# Fitting a helical minibinder to a DUF4242 domain

A methionine juts from a β-strand of our target, a DUF4242 domain-containing protein from Thermomonosporaceae. Its flexible, oily side chain belongs to a largely hydrophobic sheet, bordered by polar and charged residues. A 72-residue minibinder lays its second and third helices across this surface.

Target sequence: MLPPTTVYLAICLPPGTMPGGLAEIQLAIADAARKVTEAGHPVRYLNGMYMPAQTRLLCVFAAESEEAAHATVDLVRLPYVQMRAITDQWDQGPAPAD

Starting binder: MSKKAKKLAKKAYKKLKKSAKKSPGGSFRKILLKSLIKLLKVLMKIFKDNPEGMYPMIKMFEKILKNIKKDQ

In silico complex, binder last:
Amino acid sequence: MLPPTTVYLAICLPPGTMPGGLAEIQLAIADAARKVTEAGHPVRYLNGMYMPAQTRLLCVFAAESEEAAHATVDLVRLPYVQMRAITDQWDQGPAPAD
Amino acid sequence: MSKKAKKLAKKAYKKLKKSAKKSPGGSFRKILLKSLIKLLKVLMKIFKDNPEGMYPMIKMFEKILKNIKKDQ
């Protein structure tokens, strides 16, 4: 099976715990990606970072589709603000809201 | 401080570009690395004047690259 090659950036709200739980949330996201992949929708959690000043958790996925990355975030029950495929057009202004 | 963060970000960018050039054309690794380079360029612009965001960004990308290199 070919690994997924499209990179998605999910901008999420952190859970109610503070950034000290980043390692735990990243493990949960990676586990969710494994489960979504096992369900037939290839997605890998590559890494993420916490932006404390903006209160945002950035998650980077390689996925077959936006839906696979979305399903992964849904399994962890992270509220997300935005999900974007990384393309040449990504640095245009904010897309229309969801 | 900001100059140090920019220098480290440029090093991460160069590492990603070198790894992409080493990868066979059309390969999964090359395509993934090219997408990651695009993401890094966007985030470097966003964090241009924000070293507190730039250092975690650099660490994030360095770990991604390390893990990609381990997948042979």

Every structure and change in binding described here comes from computation, not from measurement. Each design makes substitutions in the template, the best binder so far, and is compared with it.

## I64L

I64L, in binder helix 3, is predicted to bind far worse. The isoleucine rests against target L46 and N47, while the leucine design has no reliable pose. Leucine is equally hydrophobic but branches farther from the backbone, so shape may matter here.

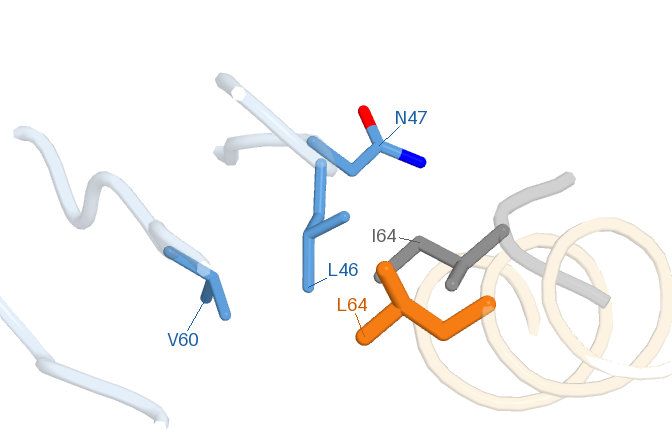
I64L near target L46, N47 and V60, with the old side chain gray, the new one orange and target residues blue. Here and below, any dashes link polar atoms that lie close in one sampled model; the text follows the consensus of the predictions, so the two can differ.

## L32Q

The predicted effect of L32Q, in helix 2, is strongly negative. The leucine only grazes target T5, V7, L46 and A62, yet glutamine leaves the binder's placement uncertain. A polar amide may be poorly tolerated in these mostly oily surroundings.

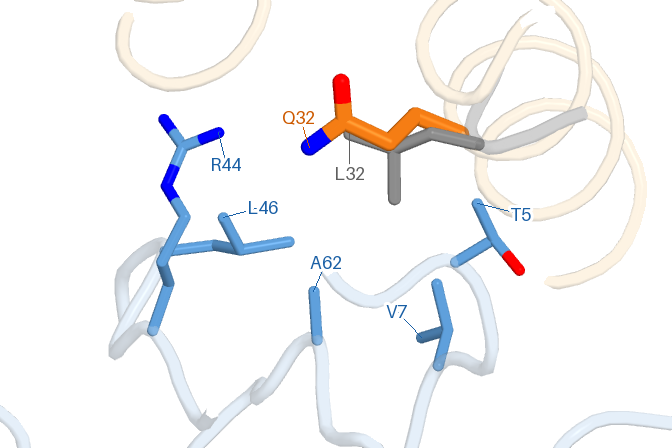
L32Q laid onto the earlier pose, near target T5, V7, L46 and A62.

## L39I

L39I also ranks far worse. The leucine, on helix 2, nestles against target V60 and I86, and no dependable complex emerges with isoleucine. Branching next to the backbone could spoil the fit or weaken the helix.

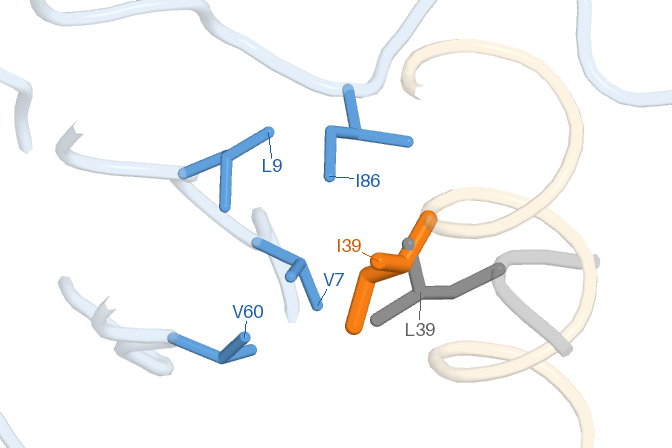
L39I with target V7, L9, V60 and I86.

## G53N

G53N, in helix 3, is predicted to boost binding greatly. Glycine hardly reaches target M49, the methionine on the sheet. Asparagine lies against both M49 and M51 and forms a hydrogen bond with target Q54. A short polar side chain seems to suit this boundary, covering the methionines while offering its amide to a polar neighbor. This design becomes the template.

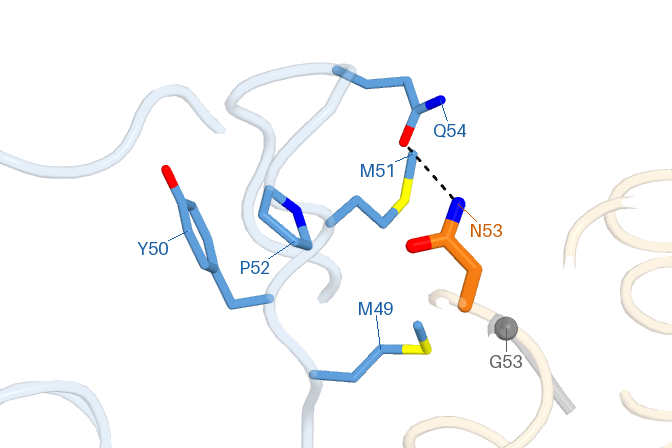
G53N with target M49, M51 and Q54.

## F47Y and I64N

With F47Y and I64N together, predicted binding is much weaker. In the template, F47 on helix 2 covers target M49 and M51, and I64 meets target L46 and N47. The new design cannot be placed with confidence. Both substitutions add polarity to hydrophobic contacts, and either could be responsible.

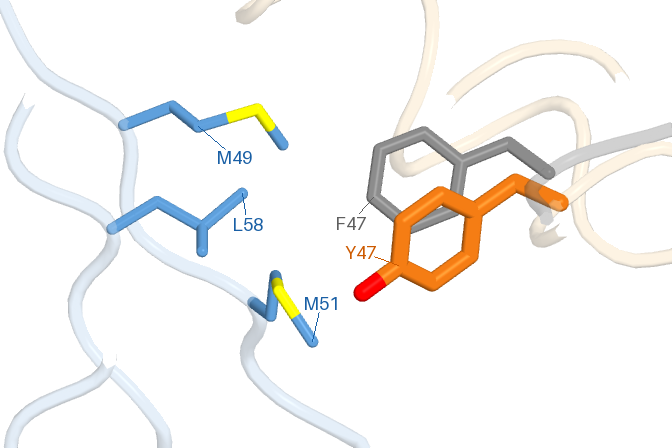
F47Y laid onto the earlier pose, beside target M49, M51 and L58.

## V42E

V42E, in helix 2, ranks about the same. Valine's contact with target W90 gives way to a salt bridge between the glutamate and target R84. Elsewhere, binder K41 pairs with target D91, while binder N53 loses its contact with M49. The gains and losses may cancel, and the template keeps valine.

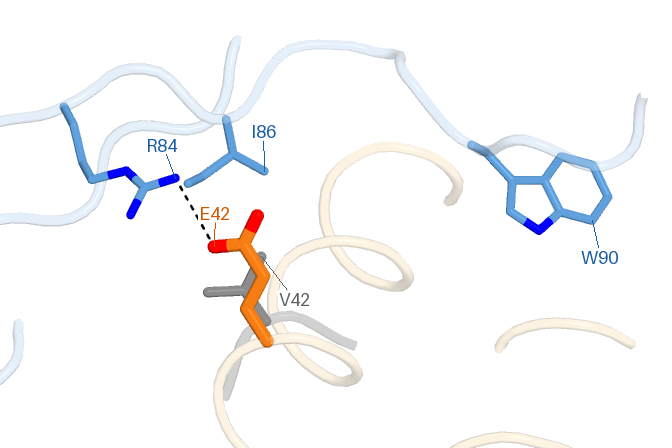
V42E with target R84, I86 and W90.

## L43Q

L43Q is predicted to diminish binding sharply. This helix 2 leucine just brushes target L58, and the glutamine design finds no trustworthy pose. So light a contact hardly explains the result, though the leucine might also support the binder's own fold.

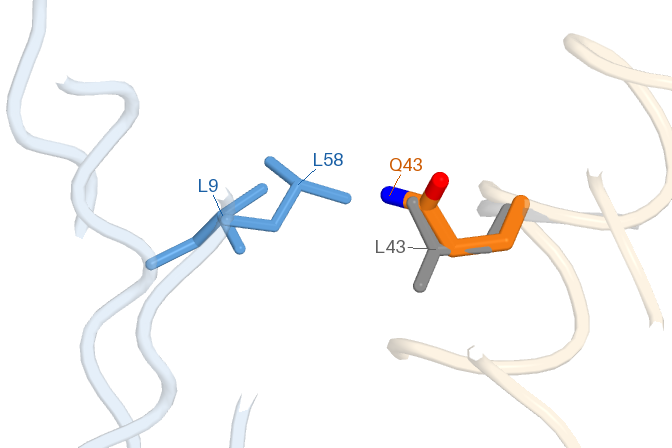
L43Q laid onto the earlier pose, near target L9 and L58.

## E52D

E52D, in helix 3, leaves predicted binding essentially unchanged. Glutamate skims target A53, and the shorter aspartate makes no lasting contact. That touch apparently contributes little, and the template stays as it is.

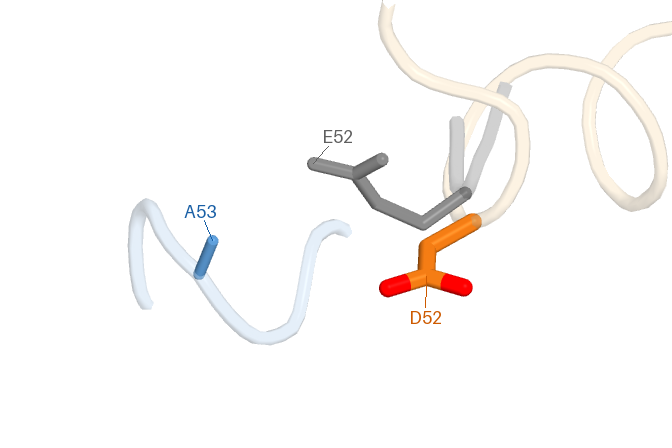
E52D beside target A53.

## S35W

S35W ranks far worse. The small serine on helix 2 sits against target V7, whereas tryptophan leaves the complex poorly defined. There is probably too little room between helix and sheet for its double ring.

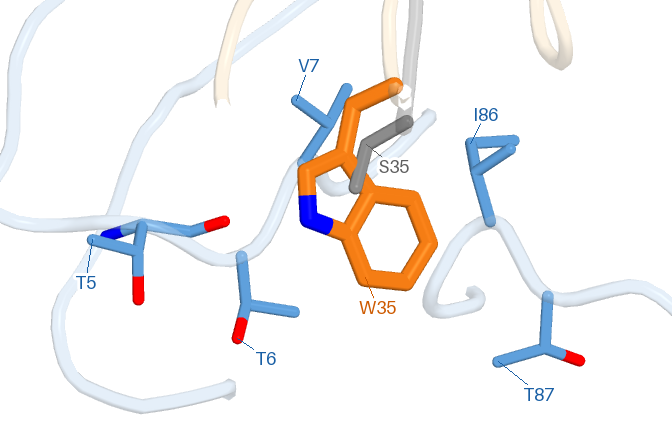
S35W with target T5, V7 and I86.

## K38Y and M57W

Combining K38Y in helix 2 with M57W in helix 3 has a large negative predicted effect. In the template, K38 lightly touches target I86 and W90, and M57 grazes target M49. With both aromatics present, no reliable pose emerges. Added bulk or the lost positive charge could be the cause, but the substitutions cannot be separated.

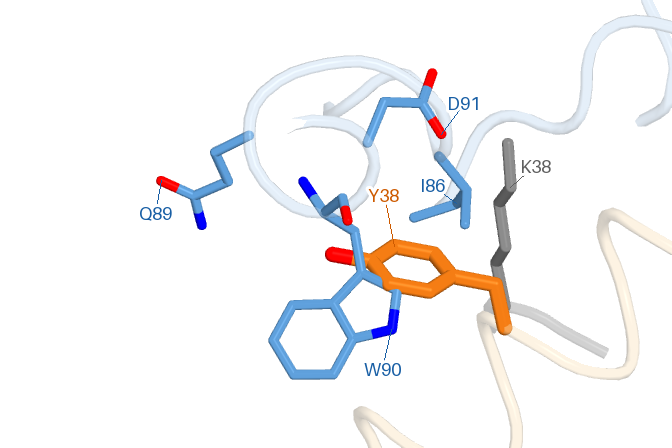
K38Y laid onto the earlier pose, near target I86, W90 and D91.

## S23Y

S23Y, in a binder loop, is predicted to bind better. Neither serine nor tyrosine makes steady contact with the target, and elsewhere binder L36 loses its contact with target V7. The contacts do not explain the gain. Y23 joins N53 in the template.

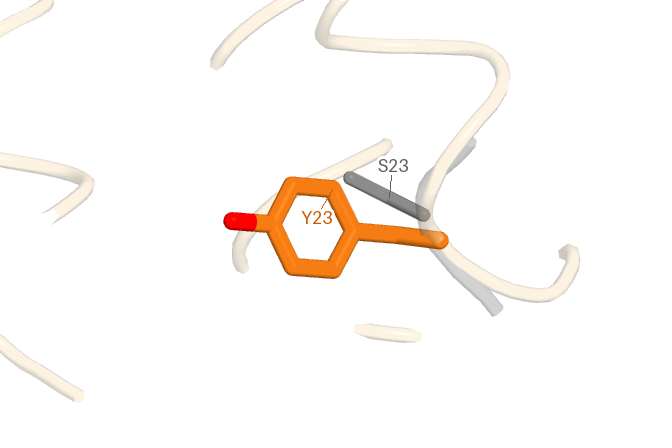
S23Y, with no target residue close enough to draw.

## F28M and F47Y

Predicted binding is far weaker with F28M and F47Y, both in helix 2. F28 lies against target P3 and T5, but methionine retains only T5. F47 contacts target M49, M51 and L58, but tyrosine retains only M51. New contacts from binder M57 to target M49 and binder I64 to target V60 evidently do not compensate.

Both designs containing F47Y rank poorly, suggesting that a hydroxyl is unwelcome in this oily patch. Each carries another substitution, however, so the case remains open.

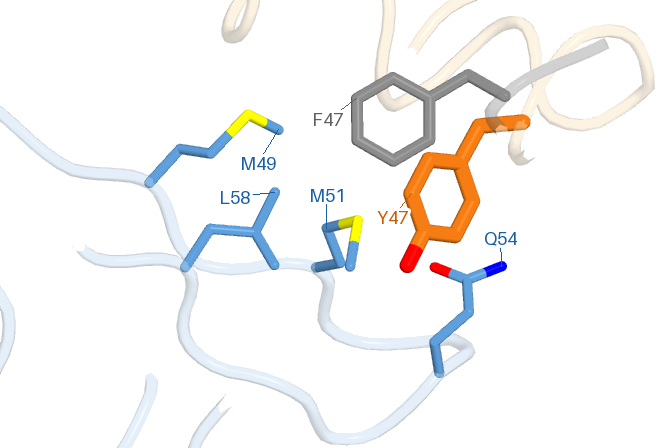
F47Y with target M49, M51 and L58.

## S35N and K41R

S35N and K41R, both in helix 2, together give stronger predicted binding. Asparagine keeps serine's contact with target V7 and adds a hydrogen bond to the backbone of target T5. K41 has no steady partner in the template, while the longer arginine forms a salt bridge with target D91. Both new interactions could help, and neither can take the credit alone. The pair enters the template.

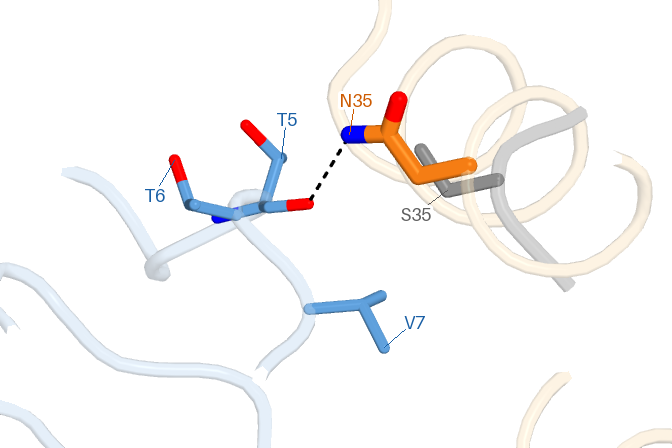
S35N with target T5, T6 and V7.

## K38R and I68V

The predicted effect of K38R with I68V is roughly neutral. In the current template, K38 contacts target D88 and D91 and forms a salt bridge with D88. Arginine preserves that bridge but drops the D91 contact, and binder M60 loses touch with target L58. Position 68, on helix 3, has no steady target contact with either side chain. Either positive residue seems workable at 38, and neither substitution is carried forward.

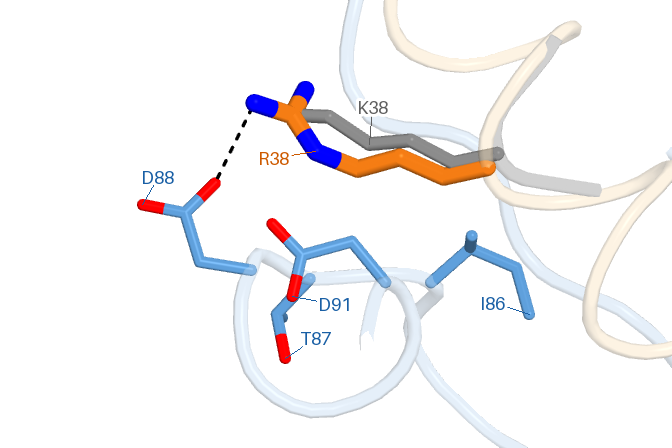
K38R with target D88 and D91.

## E52K and M57W

E52K with M57W ranks far worse. Binder E52 grazes target A53 and Q54, while lysine has no stable partner. Where M57 only brushes target M49, tryptophan spreads over target N47, G48, M49, L58 and V60. Binder F28, P56 and M60 also gain contacts, with target T5, M49 and L46 respectively.

Meanwhile, binder N53 loses its hydrogen bond to target Q54, binder M60 its backbone hydrogen bond to target N47, and binder L39 its contact with target L9. The large ring may wedge in at their expense. That would fit both M57W designs, although neither isolates it and the charge reversal could also matter here.

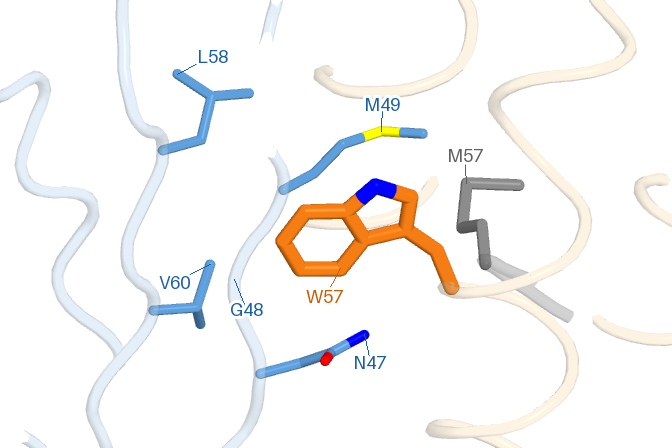
M57W with the old binder laid onto the new pose, near target N47, G48, M49, L58 and V60.

## N35D

N35D is predicted to diminish binding substantially. Asparagine touches target V7 and hydrogen-bonds to the T5 backbone, whereas aspartate only skims T5, V7 and I86. The pose shifts: binder I31 and L32 leave target T5, and R41 loses its salt bridge with target D91. Binder I31 moves onto target L46 and A62, and binder I46 meets target W90.

Aspartate is about the size of asparagine, but its side chain cannot donate a hydrogen bond and brings a charge next to hydrophobic residues. Together with S35W, this suggests that position 35 prefers a small, neutral residue. The template keeps asparagine.

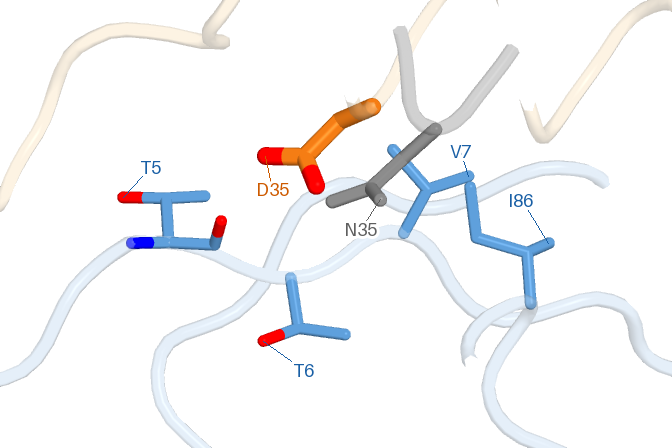
N35D with target T5, V7 and I86.

## The resulting design

The best design carries S23Y, S35N, K41R and G53N. It ranks far better than the starting binder and has a confidently predicted interface.

Final binder: MSKKAKKLAKKAYKKLKKSAKKYPGGSFRKILLKNLIKLLRVLMKIFKDNPENMYPMIKMFEKILKNIKKDQ

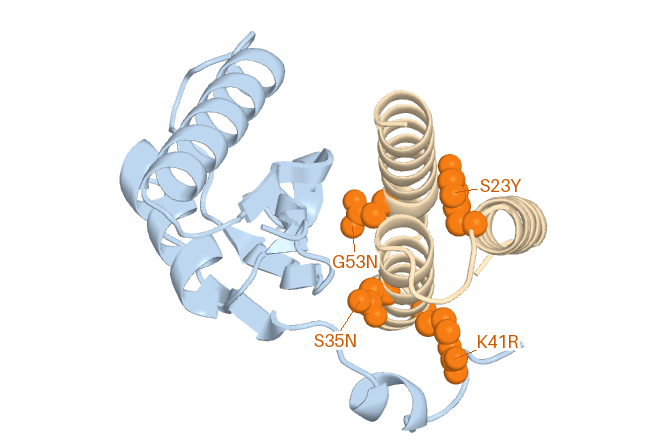
The whole final complex, with the target pale blue, the binder pale orange and side chains that differ from the start as orange spheres.

## What this target wants

The predictions favor a closely fitted hydrophobic center. Binder L39 meets target L9, V60 and I86, and binder I64 meets L46 and N47; exchanging leucine and isoleucine is costly at both. Binder L32 and L43 are best left nonpolar despite their light contacts. Phenylalanine looks safest at binder position 47, over target M49 and M51, and at 28, beside target P3, although both were changed only in pairs. Binder M60 also lies across the sheet, with a backbone hydrogen bond to target N47, but is never varied.

Around that center, the models favor compact, neutral hydrogen-bonding residues: asparagine at binder position 53 for target Q54, and at 35 for the T5 backbone. Positive side chains at binder 38 and 41 complement target D88 and D91. Tyrosine at binder 23 is favored for reasons the interface does not reveal.

The predictions argue against bulk or negative charge at binder position 35 and, less conclusively, tryptophan at 57 or tyrosine at 47. Added packing is a poor guide when it comes with the loss of established hydrogen bonds.